User: The target is a glutaredoxin domain-containing protein from Saccharomycetales: MASVTYLKKAQAYIDNNQYFAISKSWCPDCHYLVAILKKYGVLNKFEILELDKLKDQKEAFELEKAFTQLSGRKWVPTIWANGKYFGTEQDLKKYESLDQTEEIFKKNGLL

The starting binder is an antibody Fv: VH: QVQLVQSGAEVKKPGASVKVSCKASGYIFTYYGMHWVRQAPGQGLEWMGYIDLFEDEIKYNEKFKGKATMTSDTSASTAYMELSSLRSDDTAVYYCARQGSREDSLVYWGQGTTVTVSS VL: DIVMTQSPSTLSASVGDRVTITCKASQSIFWDLAWYQQKPGKAPKLLISDADQLQSGVPSRFSGSGSGTEFTLTISSLQPDDFATYFCQQSYNLTFTFGQGTKLEIK

In silico complex, binder last:
Amino acid sequence: MASVTYLKKAQAYIDNNQYFAISKSWCPDCHYLVAILKKYGVLNKFEILELDKLKDQKEAFELEKAFTQLSGRKWVPTIWANGKYFGTEQDLKKYESLDQTEEIFKKNGLL
Amino acid sequence: QVQLVQSGAEVKKPGASVKVSCKASGYIFTYYGMHWVRQAPGQGLEWMGYIDLFEDEIKYNEKFKGKATMTSDTSASTAYMELSSLRSDDTAVYYCARQGSREDSLVYWGQGTTVTVSS
Amino acid sequence: DIVMTQSPSTLSASVGDRVTITCKASQSIFWDLAWYQQKPGKAPKLLISDADQLQSGVPSRFSGSGSGTEFTLTISSLQPDDFATYFCQQSYNLTFTFGQGTKLEIK
């Protein structure tokens, strides 16, 4: 269970950034997210928090627990849009395979 | 199928340099970090560093800064590790290794390249 | 700098024995620990990631446990194929330090 302090901090990241994701710099699934965001020209609209590159790794651990509680799943990358859970790279892979990514990004105000 | 195929054994004299190659196949080369690990004869494993091919960043183990230089050729899906100013205690097997998809542990390993430094 | 210390350095055991290998970190590394097996002349093989996550294809007689500073690798019933050298590795904070190794020998 994440502390109230870190739940509030994690929620602030989600609420203060219209398009937000948690990431780890080594994760190839996170690299897929970045590649898709570049493909659609929207990478610069995202705040992407690389948990493994935070200076305070005790804090990073507590934040990951908090984000896990908020999303219901321990996973990177996890994406929020407009303050709400959006999905992961698995959802983007699905959208790409169905040619739905542009429509979904438009619905969320990314395009 | 992920494969890492390293260049062949090298015999060098002290003061020389050597460049070991690691050719990758079966995955998107730039999506995964590549690590280098050495093992001196009869000794344990030593992590030398890694290259983050996605961000084009390199992190060296402090022990090997100035000794090892890690580079890559993304068009050839090949990572390189060059050792300079070789000494006899640089004699070792040198491995390239790739992290996993869901863990930063080293899932795939090259076959190793033996570098022998003798006078 | 995080120092990983394995014990014992050498372990003699018989087929069917339960064996335990310990790895201690000089500071908390949470769950950022992996276990590798290495046979002579071959590259290491990843057995366990994140302290207790068994890799695909690794026999269930292998298990890992621990968090913080102390970790164990357990082989519940030793098989002939398990005589090898075992290494732990920490990956905390994007550093990747190996323990010195434990050689598991046939008694």

Where do they meet?

Model: The VH loops cover target W26, P28, D29, H31, Y32 and V34, and reach a target loop at W75 and V76. VL lies against target Q57, K58 and F61, and both chains meet target K53. All structures and binding effects here are computed, not measured. Numbering runs sequentially along each chain, rather than by an antibody scheme.

User: For the first round, is binding better after VH Q99W, or not?

Model: No, it's predicted to be far worse. In CDR-H3, VH Q99 rests against target W26 and hydrogen-bonds to its backbone. With tryptophan, no reliable binding arrangement emerges, so the new contacts are unknown. The double ring may be too large for this spot.

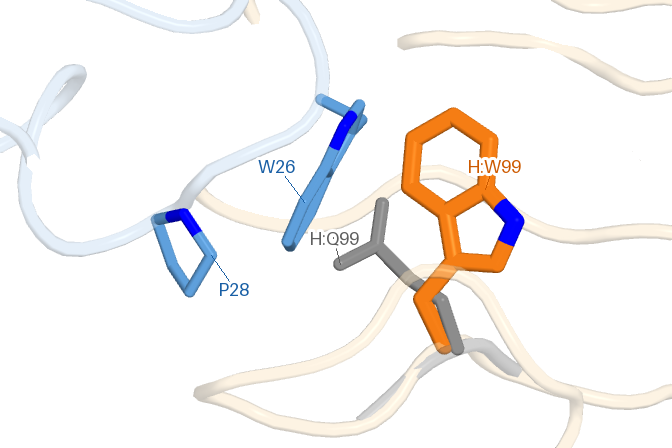
VH Q99W is shown near target W26 and P28, with the old side chain gray, the new one orange and target residues blue. Each close-up shows one of several predicted models, with close polar atoms joined by dashes; the discussion ignores those that don't recur across predictions.

User: True or false: relative to the start, VH D104W would favor binding.

Model: False; it's expected to disfavor binding strongly. This CDR-H3 aspartate also lies against target W26, and the variant can't be placed on the target with confidence. There is plausibly room beside W26 only for a compact side chain.

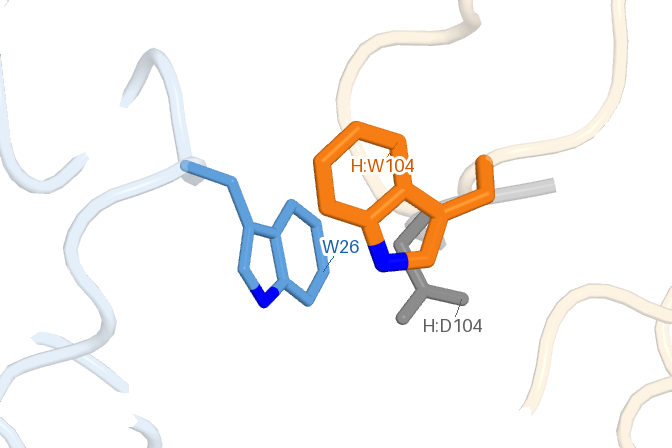
VH D104W is shown beside target W26.

User: VH E103I: good idea or bad idea for binding?

Model: Bad idea; predicted binding drops far below the start. The CDR-H3 glutamate only grazes target W26, and the isoleucine variant has no dependable pose. So faint a contact doesn't explain the loss, though an effect on loop shape is possible.

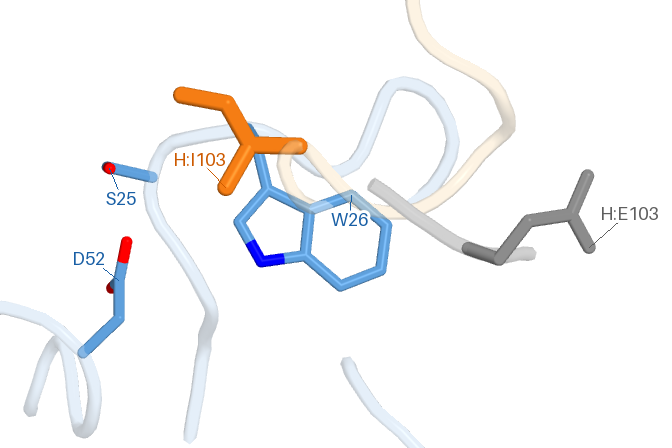
VH E103I is overlaid on the earlier design's pose, with target S25, W26 and D52.

User: Is binding better after VL L94P?

Model: No, it's modelled as much worse than the start. The CDR-L3 leucine leans on target K53, while the proline variant's placement is uncertain. Proline has less reach and restricts the backbone, either of which could disturb that contact.

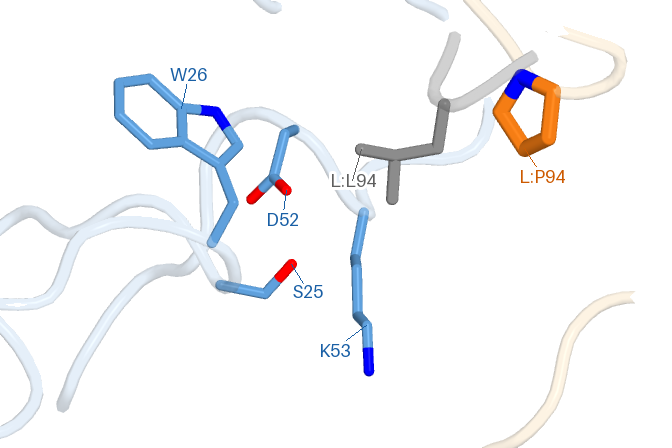
VL L94P is overlaid on the earlier design's pose, with target S25, W26, D52 and K53.

User: True or false: VH E57Y would improve on the start.

Model: False; computed binding is far weaker. VH E57, in CDR-H2, forms a salt bridge with target K53. Tyrosine yields no trustworthy complex, probably in part because it has no negative charge to pair with the lysine.

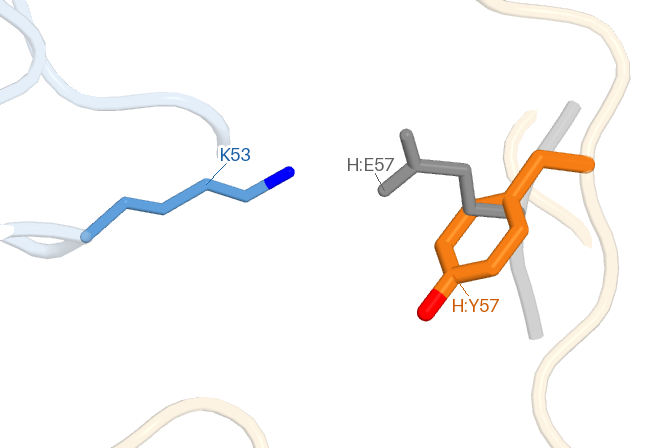
VH E57Y is shown beside target K53.

User: Is VH S101L a good idea or a bad one?

Model: A bad one, with a large predicted drop from the start. This CDR-H3 serine lightly brushes target W26, C27, P28 and D29. Leucine leaves the binding mode unresolved, which suggests that the serine sits in a gap too narrow for it.

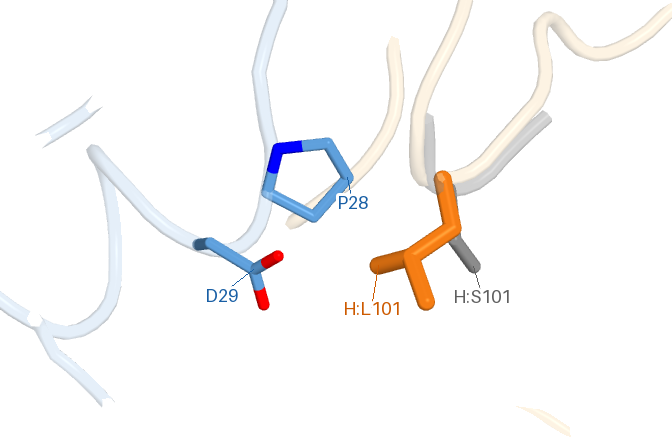
VH S101L is shown with target P28 and D29.

User: Does VH Y31L make binding better, or not?

Model: It doesn't; the prediction is far worse than the start. In CDR-H1, VH Y31 lies against target H31 and Y32, and its backbone hydrogen-bonds to that histidine. The leucine variant has no clear pose. A branched side chain may be a poor replacement for a flat ring against two aromatic neighbors.

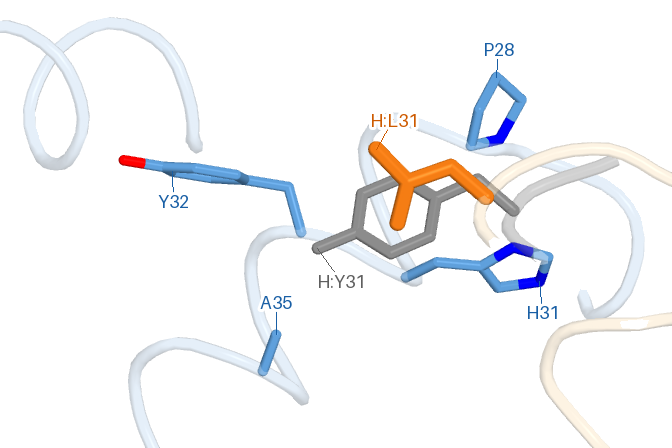
VH Y31L is shown with target P28, H31, Y32 and A35.

User: True or false: VH R102Y would favor binding.

Model: False; expected binding falls sharply, and the start remains the current lead. This CDR-H3 arginine forms a salt bridge with target D29, rests on target W75 and hydrogen-bonds to the backbone of target V76. Tyrosine's contacts can't be assigned reliably, but a neutral ring seems unlikely to do all those jobs.

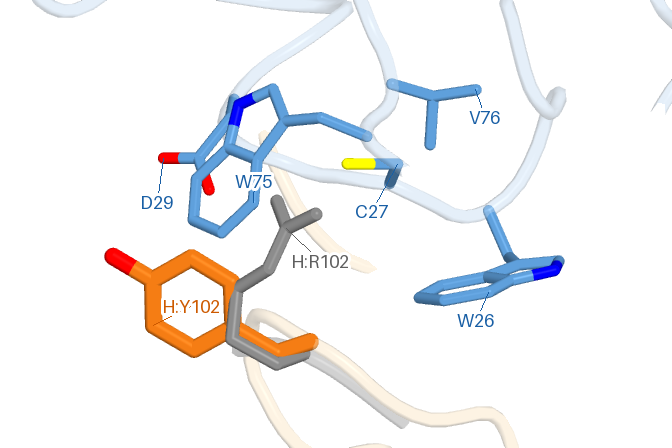
VH R102Y is overlaid on the earlier design's pose, with target W26, C27, D29, W75 and V76.

User: VL Y92L: good idea or bad?

Model: Good idea; predicted affinity rises, and this becomes the current lead. Leucine keeps the CDR-L3 tyrosine's contact with target Q57. Elsewhere, VL F30 now reaches target Q57 and VH Y31 reaches target P28. The smaller side chain may let the Fv settle more snugly.

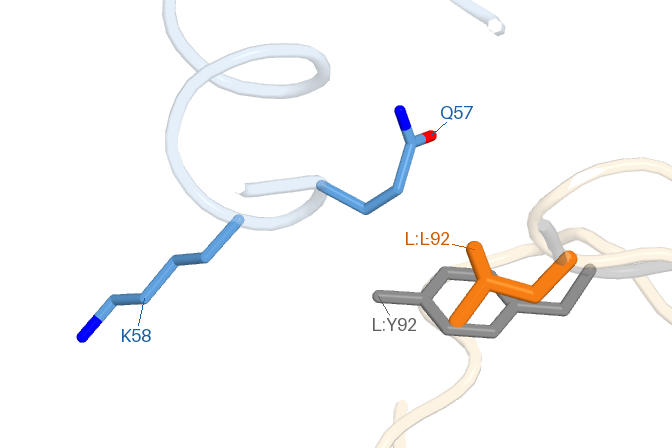
VL Y92L is shown with target Q57 and K58.

User: With VL Y92L carried forward, is binding better after VH S101F?

Model: No, it's predicted to be far worse. The serine skims target W26, P28 and D29, and phenylalanine gives no convincing complex. Leucine fares the same way here, so the position appears to need something small, and perhaps polar.

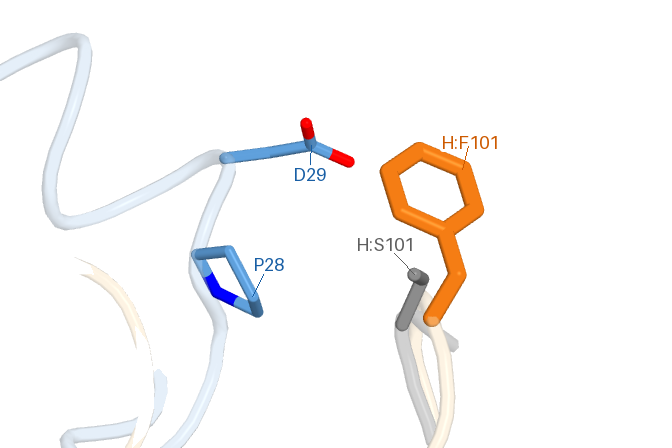
VH S101F is shown with target P28 and D29.

User: True or false: relative to the current lead, VH D104P would favor binding.

Model: True, by the prediction, and the substitution is kept. Proline lies against target W26 just as aspartate does, while VL N93 loses its contact with target Q57. The contacts alone don't explain the gain. Shedding a charge beside the target's ring, without adding tryptophan's bulk, may be what helps.

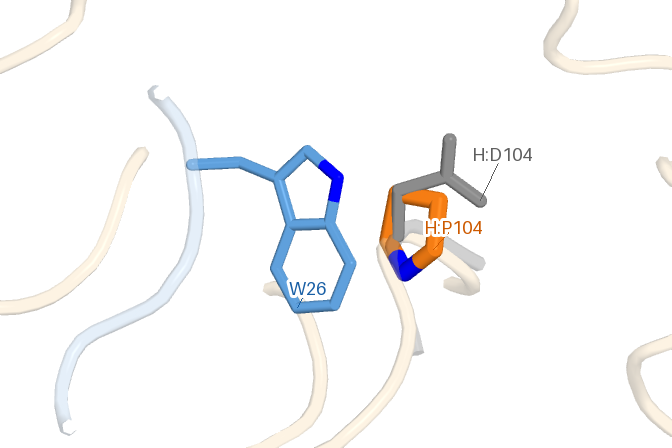
VH D104P is shown beside target W26.

User: Is VH G33W a good or bad idea for this round?

Model: Good; modelled binding improves, and it joins VL Y92L and VH D104P in the current lead. The CDR-H1 glycine has no consistent contact with the target. Tryptophan covers target S25 and W26 and hydrogen-bonds to the S25 backbone, apparently filling unused space. That seems to outweigh the packing lost between VH Y31 and target P28, and between VH Q99 and target W26.

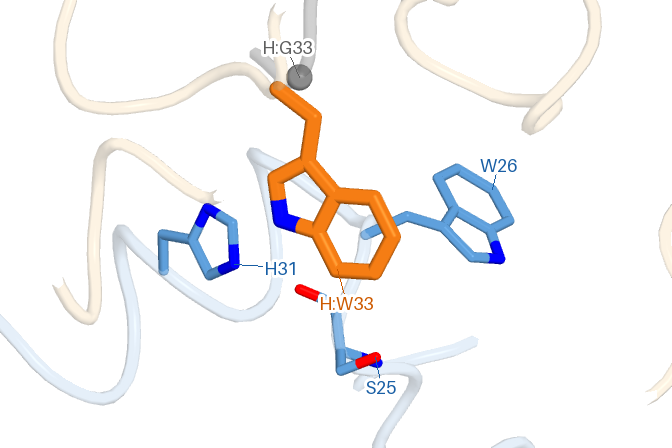
VH G33W is shown with target S25, W26 and H31.

User: Is binding better after VH F54S, or not?

Model: No, it's computed to be worse than the current lead. In CDR-H2, VH F54 sits against target H31 and V34. Serine still touches the histidine and adds a hydrogen bond to it, but loses the valine. The polar bond apparently doesn't repay the lost hydrophobic contact.

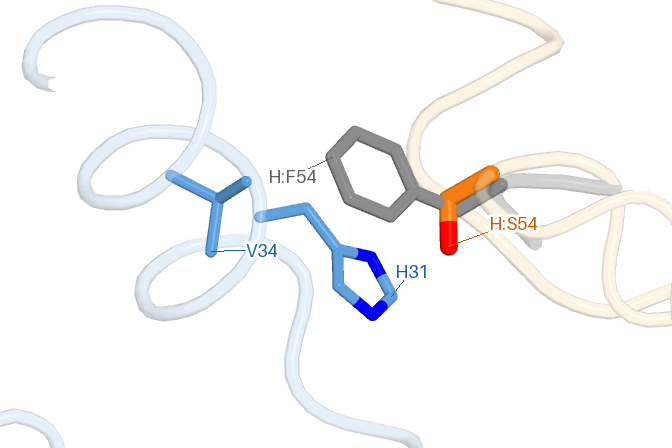
VH F54S is shown with target H31 and V34.

User: True or false: VH F54H would improve on the current lead.

Model: False; it's predicted to weaken binding. Histidine retains phenylalanine's contacts with target H31 and V34, and VH Y31 regains target P28. Since both serine and histidine fall short, this patch probably prefers a nonpolar partner, and a ring alone isn't enough.

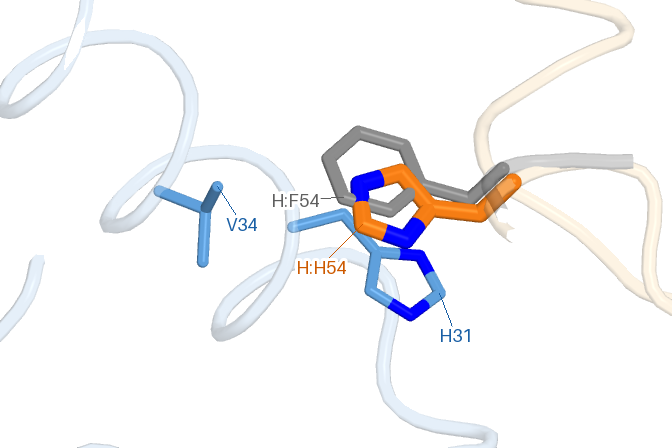
VH F54H is shown with target H31 and V34.

User: VH Y31F: good idea or bad idea?

Model: Neither, really. Predicted binding holds steady, and the current lead keeps tyrosine. Phenylalanine preserves the backbone hydrogen bond to target H31 and the packing against target H31 and Y32. Alongside the leucine round, this suggests that the ring matters and the hydroxyl is dispensable.

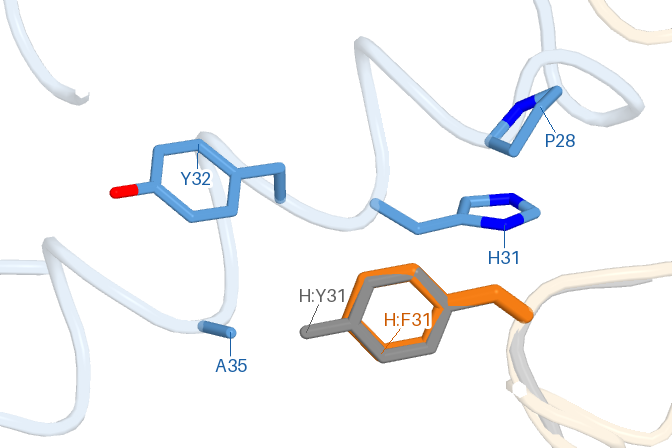
VH Y31F is shown with target P28, H31, Y32 and A35.

User: Is binding better after VH W33F?

Model: Not better; it's modelled as about the same, so tryptophan stays. Phenylalanine still covers target S25 and W26 but lacks the hydrogen bond to the S25 backbone, while VH Y31 regains target P28. Either that bond adds little beyond the aromatic packing, or the recovered contact offsets its loss.

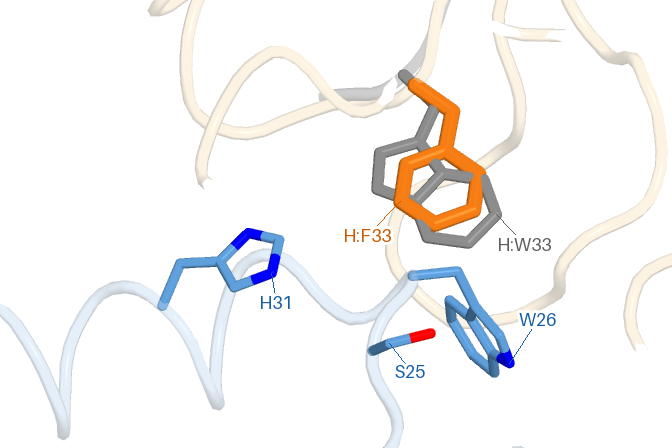
VH W33F is shown with target S25, W26 and H31.

User: True or false: VH Q99I would favor binding.

Model: False; expected binding is essentially unaffected, and the current lead stands. Isoleucine trades glutamine's hydrogen bond to the target W26 backbone for packing against that residue. Moderate size may matter more than polarity here, although the tryptophan comparison comes from the starting design.

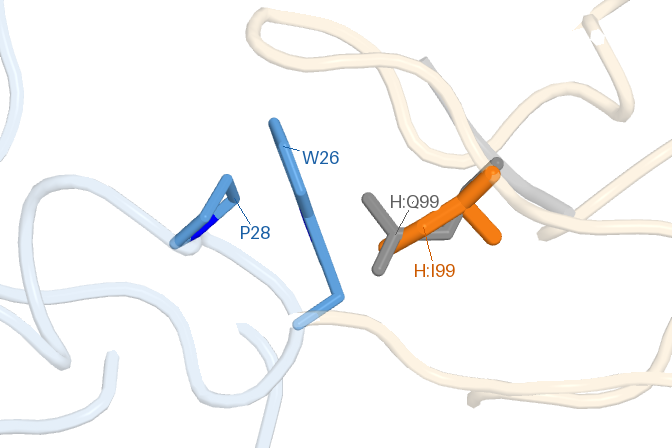
VH Q99I is shown with target W26 and P28.

User: Is VH P104N good or bad for binding?

Model: Neither; predicted binding stays about level, and proline is retained. Both side chains rest against target W26. Asparagine resembles the original aspartate without its charge, so the earlier gain probably owes more to neutrality than to proline's rigidity.

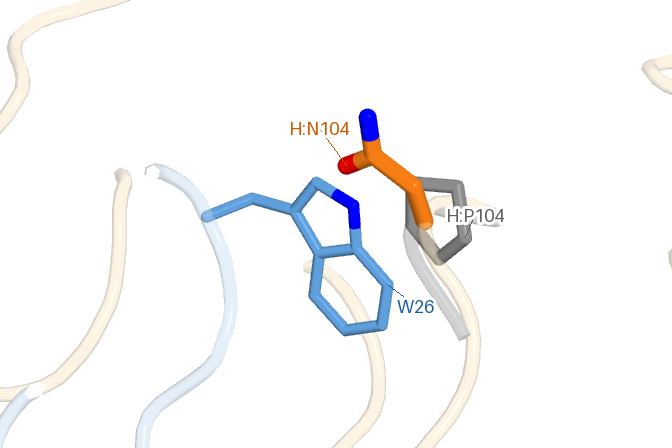
VH P104N is shown beside target W26.

User: Which design ranks best overall?

Model: The one combining VH G33W/D104P with VL Y92L, which has a confidently modelled interface and is predicted to bind far better than the start.

Its sequence is: VH: QVQLVQSGAEVKKPGASVKVSCKASGYIFTYYWMHWVRQAPGQGLEWMGYIDLFEDEIKYNEKFKGKATMTSDTSASTAYMELSSLRSDDTAVYYCARQGSREPSLVYWGQGTTVTVSS VL: DIVMTQSPSTLSASVGDRVTITCKASQSIFWDLAWYQQKPGKAPKLLISDADQLQSGVPSRFSGSGSGTEFTLTISSLQPDDFATYFCQQSLNLTFTFGQGTKLEIK

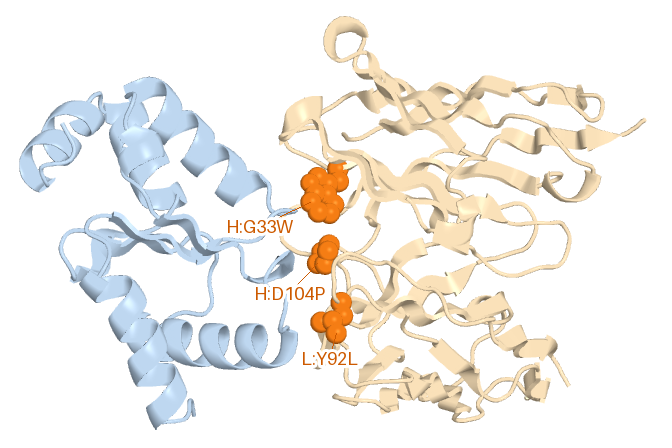
The whole final complex is shown with the target pale blue, the binder pale orange and the side chains of VH G33W/D104P and VL Y92L as orange spheres.

User: What does this target want from a binder?

Model: Around target S25 and W26, the predictions favor an aromatic ring at VH 33, a medium-sized side chain at VH 99 and a compact, neutral one at VH 104. Along the helix bearing target H31, they favor an aromatic at VH 31 and a nonpolar phenylalanine at VH 54. They also support keeping the salt bridges from VH E57 to target K53 and from VH R102 to target D29, though each rests on a single substitution.

Leucine is preferred over tyrosine at VL 92, against target Q57, and over proline at VL 94, against target D52 and K53. VL F30 and VL W31 cover target F61, and VH Y32 meets target P28, but no round tests them.

The predictions argue against tryptophan at VH 99 or VH 104, bulky hydrophobic residues at VH 101, polar ones at VH 54, leucine at VH 31 and isoleucine at VH 103. Added bulk is favored where there appears to be open space, at VH 33, and disfavored where CDR-H3 already lies close to the target.